The starting design is a 124-residue nanobody modelled against a DUF1273 domain-containing protein from Anaerotignum sp. MSJ-24, where it sits over the end of a helix and a nearby strand.

Target sequence: MFVCCFTGHRDFDREKCPDTYLRLIEEIKKAYEVGCDYFITGAAKGLDYEASFAVNTLKADGFPIKLEAAVPYPQMINYYQCAYTILNSDVKIYLGKNYTKDIFHRRNRYMVDKSDVVIAVYDGRKSGGTYYTMKYAQKCGKKLVVINY

Starting nanobody: QVQLQESGGGLEQAGDSLRLSCAASGLTSIRYLDGWFRQAPGKEREFVAYIGSIRGGTYYTNSVKGRFTISRDNAKNTVYLQMNSLKPEDTAVYYCARLVYGSGRGYGYYYDYWGQGTQVTVSS

This is the structural model for those sequences.
Amino acid sequence: MFVCCFTGHRDFDREKCPDTYLRLIEEIKKAYEVGCDYFITGAAKGLDYEASFAVNTLKADGFPIKLEAAVPYPQMINYYQCAYTILNSDVKIYLGKNYTKDIFHRRNRYMVDKSDVVIAVYDGRKSGGTYYTMKYAQKCGKKLVVINY
Amino acid sequence: QVQLQESGGGLEQAGDSLRLSCAASGLTSIRYLDGWFRQAPGKEREFVAYIGSIRGGTYYTNSVKGRFTISRDNAKNTVYLQMNSLKPEDTAVYYCARLVYGSGRGYGYYYDYWGQGTQVTVSS
Repeated sequence: MFVCCFTGHRDFDREKCPDTYLRLIEEIKKAYEVGCDYFITGAAKGLDYEASFAVNTLKADGFPIKLEAAVPYPQMINYYQCAYTILNSDVKIYLGKNYTKDIFHRRNRYMVDKSDVVIAVYDGRKSGGTYYTMKYAQKCGKKLVVINY
Repeated sequence: QVQLQESGGGLEQAGDSLRLSCAASGLTSIRYLDGWFRQAPGKEREFVAYIGSIRGGTYYTNSVKGRFTISRDNAKNTVYLQMNSLKPEDTAVYYCARLVYGSGRGYGYYYDYWGQGTQVTVSS
């Protein structure tokens, strides 16, 4: 099994950045062509949601791929974009029972540790979860694919 | 390490066909994309086509769909670009490239290996 996960900003919106969203679709197809048939999203707002939507769009187009939601804690389902991802994934993994201040960090490490490829949708900011997840992926020697916008 | 060498470029008339080859040598992961890119004078390098090593799927930029075909001979470790119905707008230096995906390897957001290019000129 060859596994790909996503990282990106909570303020990403495919309506505001349609060209970047199309590049995300292209990178998923590229990953599939080298053997990725299992994709993991973090089930947060923004890019995590848009990635779940992108994977599910390709599934509907006939790609035999699976989506895992790596959910920080079950109450994430109370947010509309997170609910979409959780309800429309093939596999759900819950990293904790409740919110803790490090739960999103633990979820991000889980996704990178399980993956061979990390697709990052990144606006250049030198802080925040996406930046640190990309650095962790590099430290772990994972294939890091960066979509800059 | 992978080395890529293009061949087959030349001068053609509009409407003609031409086949480019890209021979790869050296050690490689089984997981890669082989791609063709082109660069016309004064323009940025642009994507033309790629083929996946595992699934064999092919993808093309819109301006070449239906005219160009990418293919691969695994026994020769060679990728081809068959260019039919050539147009003057296809005039460019054509580069082959390989993007390697490997567990515990690579930080590629661009193709990892590039050929030196082969000139294709299409006159009207």

Numbering is sequential along each chain and follows no antibody scheme. In CDR1, Arg31 lies against target Phe2 and hydrogen-bonds to the Val34 backbone, while Leu33 covers target Lys30 and Val34. In CDR2, Tyr50 meets target Lys30, and Ile54, Arg55, Gly57 and Tyr59 all hydrogen-bond to target Glu33. Arg55 also bonds to the backbone of target Tyr32 and Gly35 and forms a salt bridge with Asp37. In CDR3, the Val100 backbone bonds to target Lys143, and Tyr101 rests on target Phe2 and Val34.

Every structure and effect described here is computed, and none is confirmed by experiment. Each step makes replacements in the best nanobody so far, called the parent.

Our model suggests that Tyr111→Trp enhances recognition of the target. Neither ring holds a steady target contact at this CDR3 position, so the contacts do not explain the gain. Trp111 is carried forward.

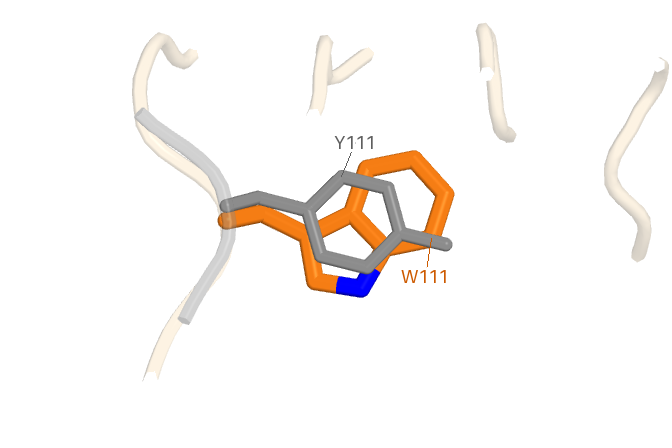
Tyr111→Trp, with the old side chain in gray and the new in orange; target residues, blue in close-ups, are too distant to appear. Each close-up shows one of several predicted models, with close polar atoms joined by dashes; the text counts only contacts that most of the models share.

Ser29→Phe + Tyr101→Phe amounts to a large downgrade in predicted binding. The variant has no reliable placement. In the parent, Ser29 makes no lasting contact, whereas Tyr101 sits against target Phe2, Val34 and Val117. Either the lost hydroxyl or the added bulk in CDR1 could be responsible.

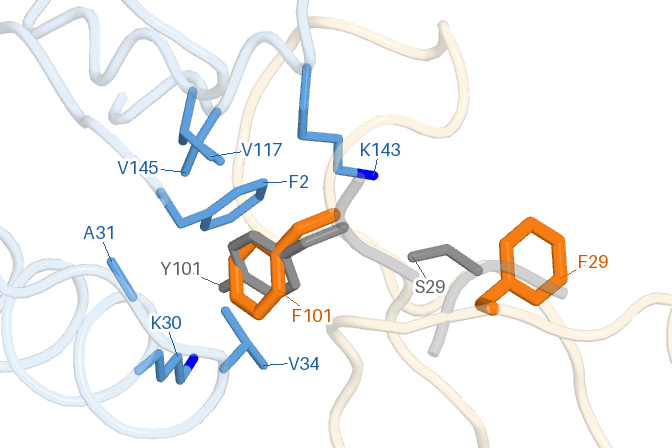
Ser29→Phe + Tyr101→Phe, with target Phe2, Val34, Val117 and Lys143.

The Arg55→Val + Gly102→Ile variant is predicted to perform far worse than the parent. Its position on the target is uncertain. Valine cannot reproduce the arginine's side-chain hydrogen bonds or its salt bridge to target Asp37. Isoleucine may also crowd CDR3, where Gly102 only grazes target Phe2, Asp116 and Lys143.

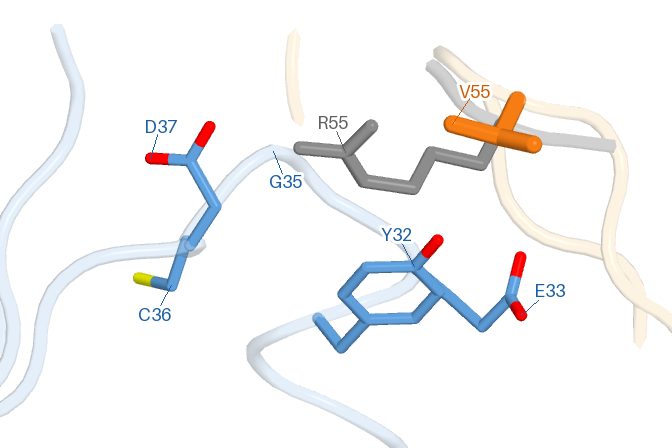
Arg55→Val beside target Tyr32, Gly35 and Asp37.

The model suggests that Arg55→Lys + Gly57→Phe strongly hinders recognition. Lysine keeps the charge and the backbone bond to target Glu33, but loses the bonds to Tyr32, Gly35 and Asp37. Phe57 leans on target Glu33 where glycine made a hydrogen bond, and binder Ile54 and Tyr59 lose their bonds to that residue too. Charge alone may be insufficient at position 55, although the new ring could equally disturb the loop.

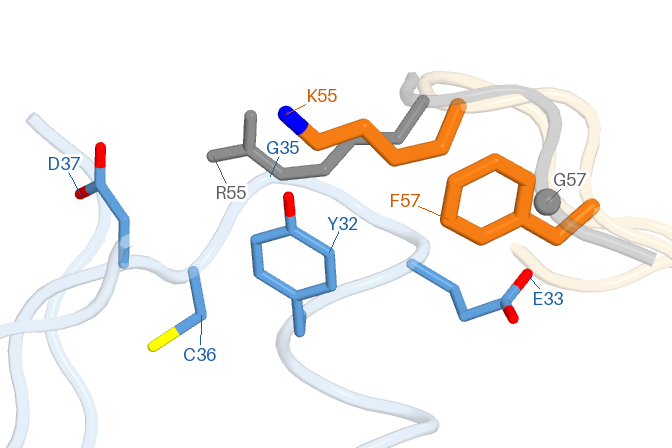
Arg55→Lys + Gly57→Phe, with target Tyr32, Glu33, Gly35 and Asp37.

Ser103→Gly + Tyr109→Asp is a predicted upgrade to binding. Ser103 brushes target Gly141, and glycine extends this light contact to Lys142 and Lys143. Asp109 gives up the tyrosine's packing against target Val146, while binder Tyr107 and Gly108 lose their contacts with target Leu144. These losses do not account for the improvement, though they suggest that CDR3 settles differently. Both replacements enter the parent.

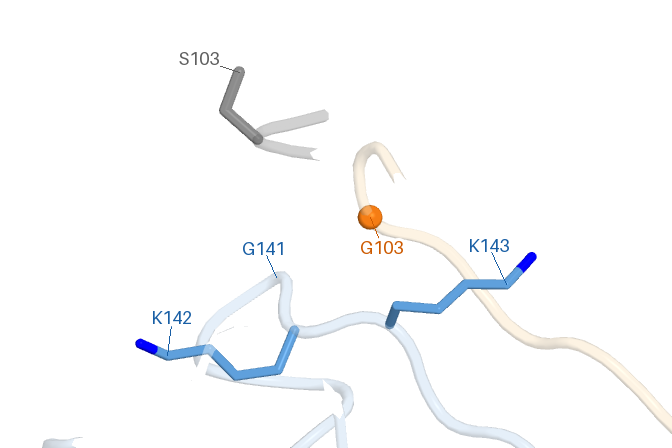
Ser103→Gly beside target Gly141, Lys142 and Lys143.

Against the target, Tyr50→Leu + Gly52→Thr is expected to perform much worse than the parent. No dependable binding mode emerges. Leucine removes the ring that lies against target Lys30, and threonine adds a branched side chain close to target Glu33. The step does not separate these effects.

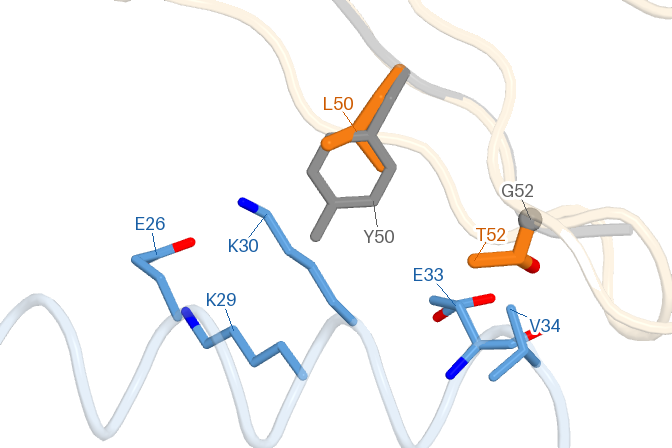
Tyr50→Leu + Gly52→Thr, with target Lys29, Lys30 and Glu33.

Modelling indicates that Leu99→Arg severely hinders recognition. Leu99 makes only marginal contact with target Lys143, yet the variant cannot be placed with confidence. A positive charge near that lysine may be repelled, or the leucine may support the shape of CDR3.

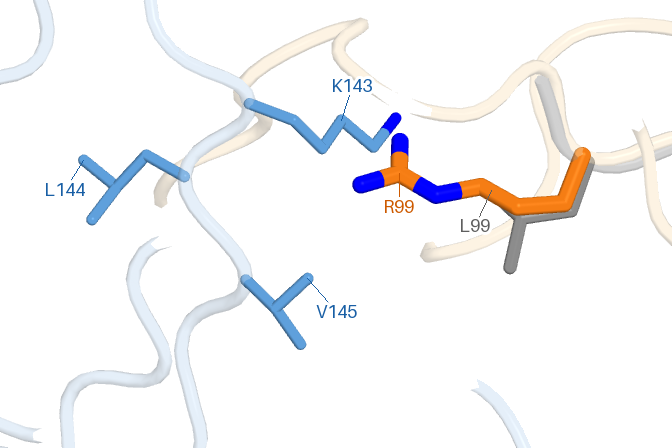
Leu99→Arg near target Lys143, Leu144 and Val145.

Tyr32→Leu in the binder counts as a major downgrade to computed binding. The tyrosine only skims target Val34, so lost contact hardly explains why the complex becomes uncertain. The ring may instead help to organize CDR1.

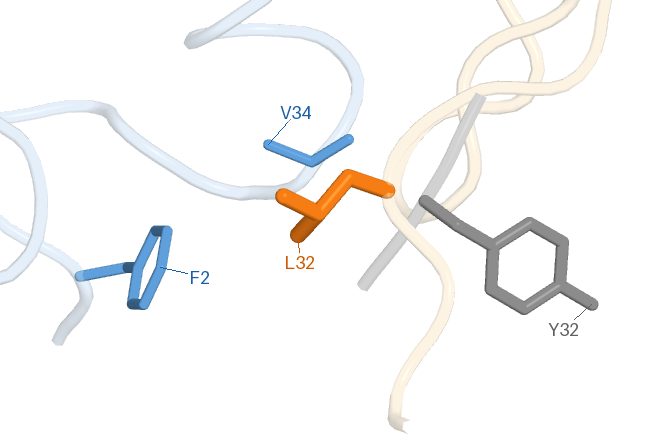
Binder Tyr32→Leu, with target Phe2 and Val34.

The Tyr101→Arg + Gly108→Leu variant falls far below the parent in predicted performance. Tyr101 covers the nonpolar target residues Phe2, Val34 and Val117, and Gly108 lightly meets target Glu27, Lys30 and Val146. Neither new residue keeps a steady contact, and the nanobody shifts. Arginine plausibly suits the nonpolar patch poorly, but leucine may contribute.

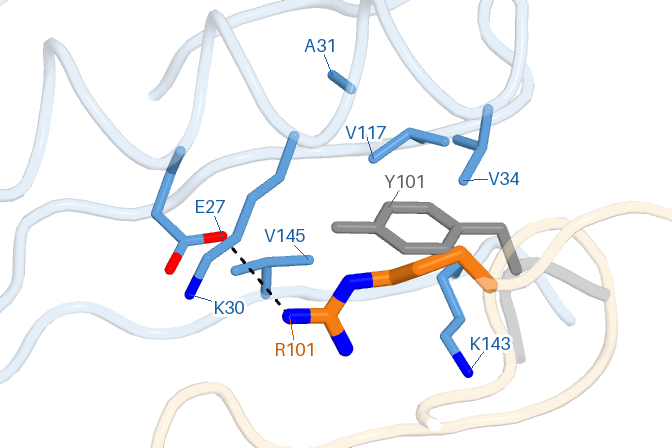
Tyr101→Arg, with target Val34, Val117 and Lys143.

Our model suggests that Arg31→Tyr + Gly106→Ser improves recognition. Tyr31 packs against target Val34, replacing the arginine's contact with Phe2 and its bond to the Val34 backbone. Ser106 retains the glycine's backbone bonds to target Leu144 and Val146. Aromatic packing may help, as may a less flexible residue in the strand pairing, but neither is isolated. Both replacements are kept.

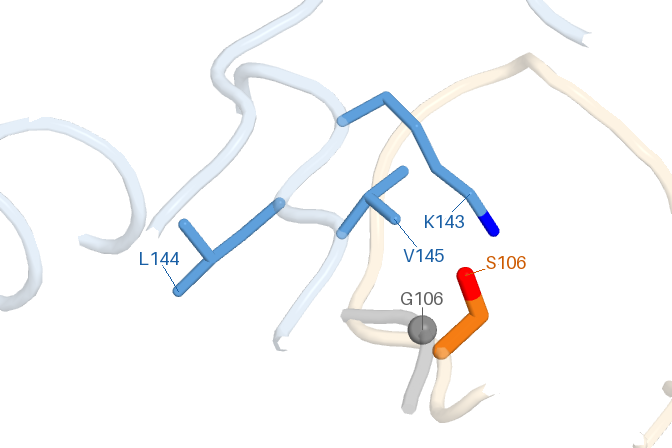
Gly106→Ser alongside target Lys143, Leu144 and Val145.

Arg55→Ala + Gly104→Glu is a steep downgrade to modelled binding. The variant finds no convincing position. Alanine removes the group that reaches target Tyr32, Gly35 and Asp37, while glutamate adds bulk and charge where the Gly104 backbone bonds to target Leu144.

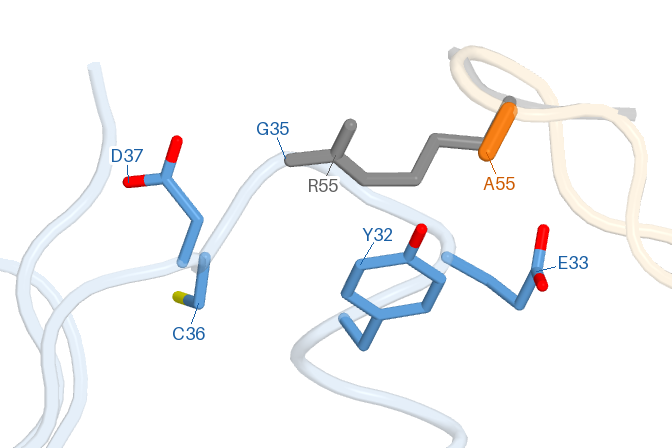
Arg55→Ala, with target Tyr32, Gly35 and Asp37.

The Arg55→Thr + Gly104→Arg variant is predicted to fare far worse than the parent. The same contacts are at stake, and the placement is again unreliable. Threonine is polar but probably too short to reach target Asp37. Because both charged replacements of Gly104 accompany the loss of Arg55, their own cost is unknown.

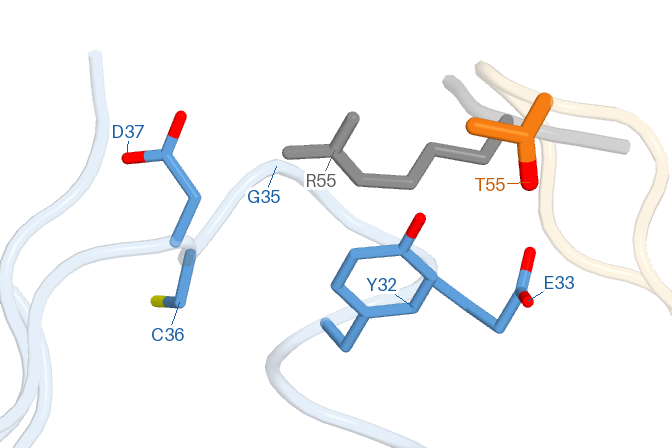
Arg55→Thr near target Tyr32, Glu33 and Asp37.

The model indicates that Leu33→Phe + Arg55→Ser greatly hinders recognition. The complex is poorly defined. Phenylalanine may be too large for the leucine's place against target Lys30 and Val34, and serine lacks the length and charge that pair Arg55 with target Asp37.

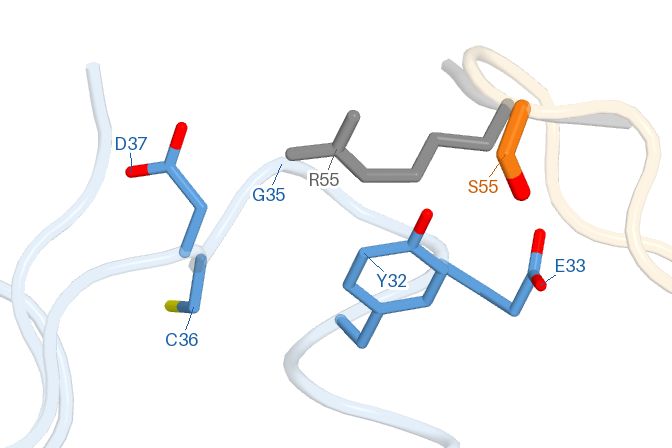
Arg55→Ser beside target Glu33, Gly35 and Asp37.

Arg55→Leu + Tyr59→Phe represents a large predicted downgrade to binding. No trustworthy arrangement is found. Both replacements keep nonpolar bulk but remove bonding groups: the guanidinium directed at target Asp37 and the nearby backbone, and the hydroxyl directed at target Glu33. Packing alone therefore seems inadequate here.

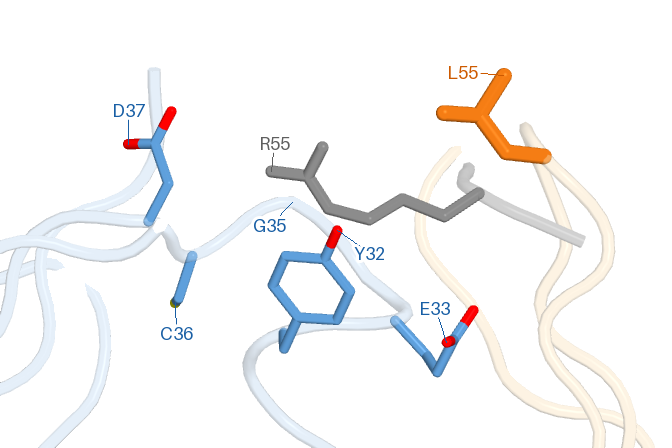
Arg55→Leu, with target Tyr32, Glu33 and Asp37.

Against the target, Gly104→Pro is computed to perform far worse than the parent. The backbone bond to target Leu144 disappears, and proline merely grazes target Gly141. Binder Arg55 loses its bond to target Gly35, and binder Tyr59 loses its bond to target Glu33 and its contact with Lys29. New contacts from binder Tyr101, Tyr110 and Asp112 to target Phe2, Glu27 and Lys143, respectively, do not compensate. Proline's constrained backbone and missing amide hydrogen probably obstruct strand pairing.

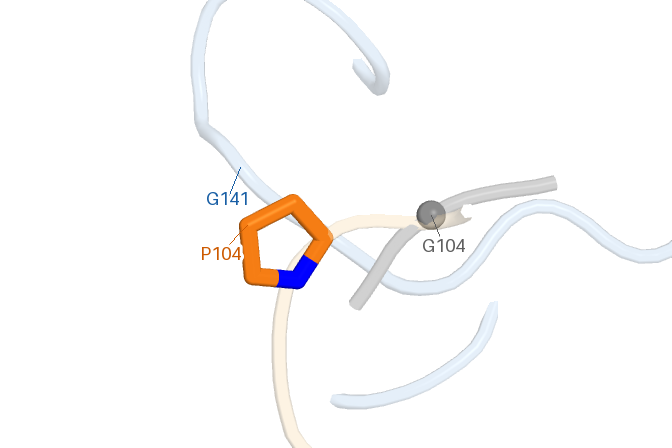
Gly104→Pro beside target Gly141.

Modelling suggests that Val100→Gly sharply hinders recognition. The variant's placement is doubtful. Val100 bonds to target Lys143 through its backbone, which glycine could also do, so the valine side chain may serve to hold CDR3 in shape.

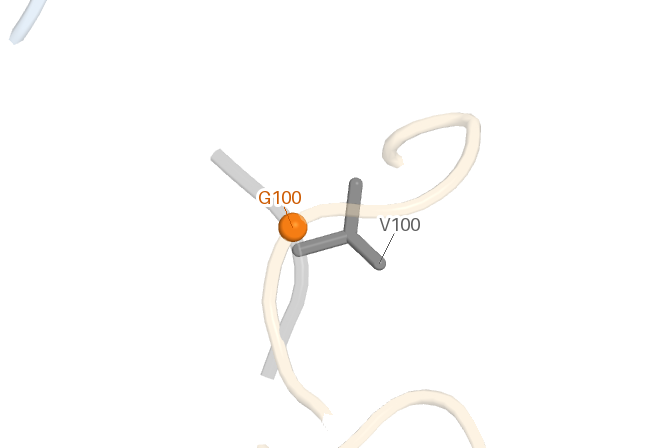
Val100→Gly, with no target residue near enough to be drawn.

Ile54→Ser + Ser106→Gly is a substantial downgrade to expected binding. Ser54 still touches target Val34 and bonds to its backbone, but loses the isoleucine's backbone bond to Glu33 and contact with Gly35. Gly106 no longer pairs with target Leu144 and Val146, and binder Tyr59 releases target Lys29 and Glu33. A salt bridge from binder Asp112 to target Lys143 and contact between binder Tyr101 and target Phe2 do not offset this. Since Gly106 pairs with the strand in an earlier parent, glycine alone does not preclude those bonds.

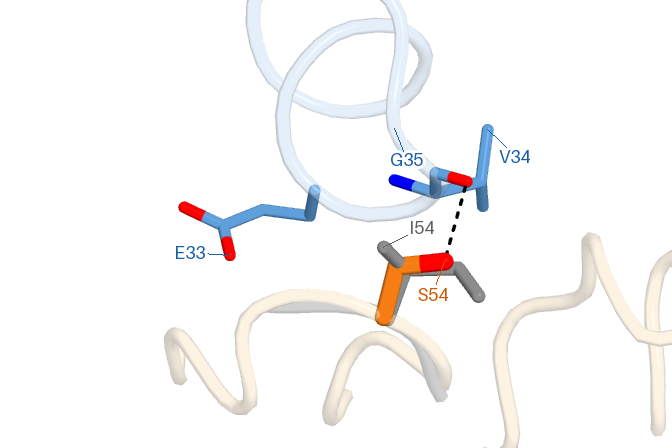
Ile54→Ser, with target Glu33, Val34 and Gly35.

The best design carries Arg31→Tyr + Ser103→Gly + Gly106→Ser + Tyr109→Asp + Tyr111→Trp. It is predicted to perform far better than the start, and its interface is modelled with confidence.

Final nanobody: QVQLQESGGGLEQAGDSLRLSCAASGLTSIYYLDGWFRQAPGKEREFVAYIGSIRGGTYYTNSVKGRFTISRDNAKNTVYLQMNSLKPEDTAVYYCARLVYGGGRSYGDYWDYWGQGTQVTVSS

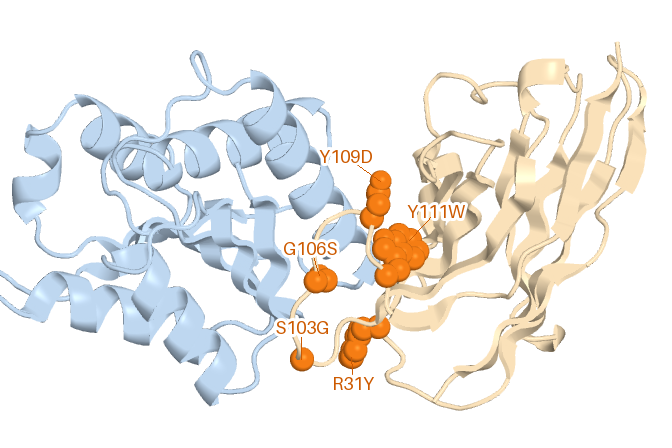
The final complex, with the target in pale blue, the binder in pale orange and side chains that differ from the start as orange spheres.

The predictions favor a binder that holds both the helix end and the strand. At the helix, they favor Arg55, whose long, charged side chain reaches target Asp37 and the nearby backbone, together with nonpolar Ile54, small Gly52 and Gly57, and the Tyr59 hydroxyl on target Glu33. Every variant lacking Arg55 fares far worse, though each carries a second replacement. Aromatic or aliphatic side chains at binder positions 31, 33, 50 and 101 cover the surface around target Lys30, Val34 and Val117. At the strand, the predictions favor backbone pairing from Gly104 and Ser106 to target Leu144 and Val146.

They also favor Trp111 and the retention of binder Tyr32, Leu99 and Val100, whose side chains may act through loop shape. They disfavor proline at 104, arginine at 99 and, on the evidence of paired replacements only, a charge at 101 or the removal of bonding groups from CDR2.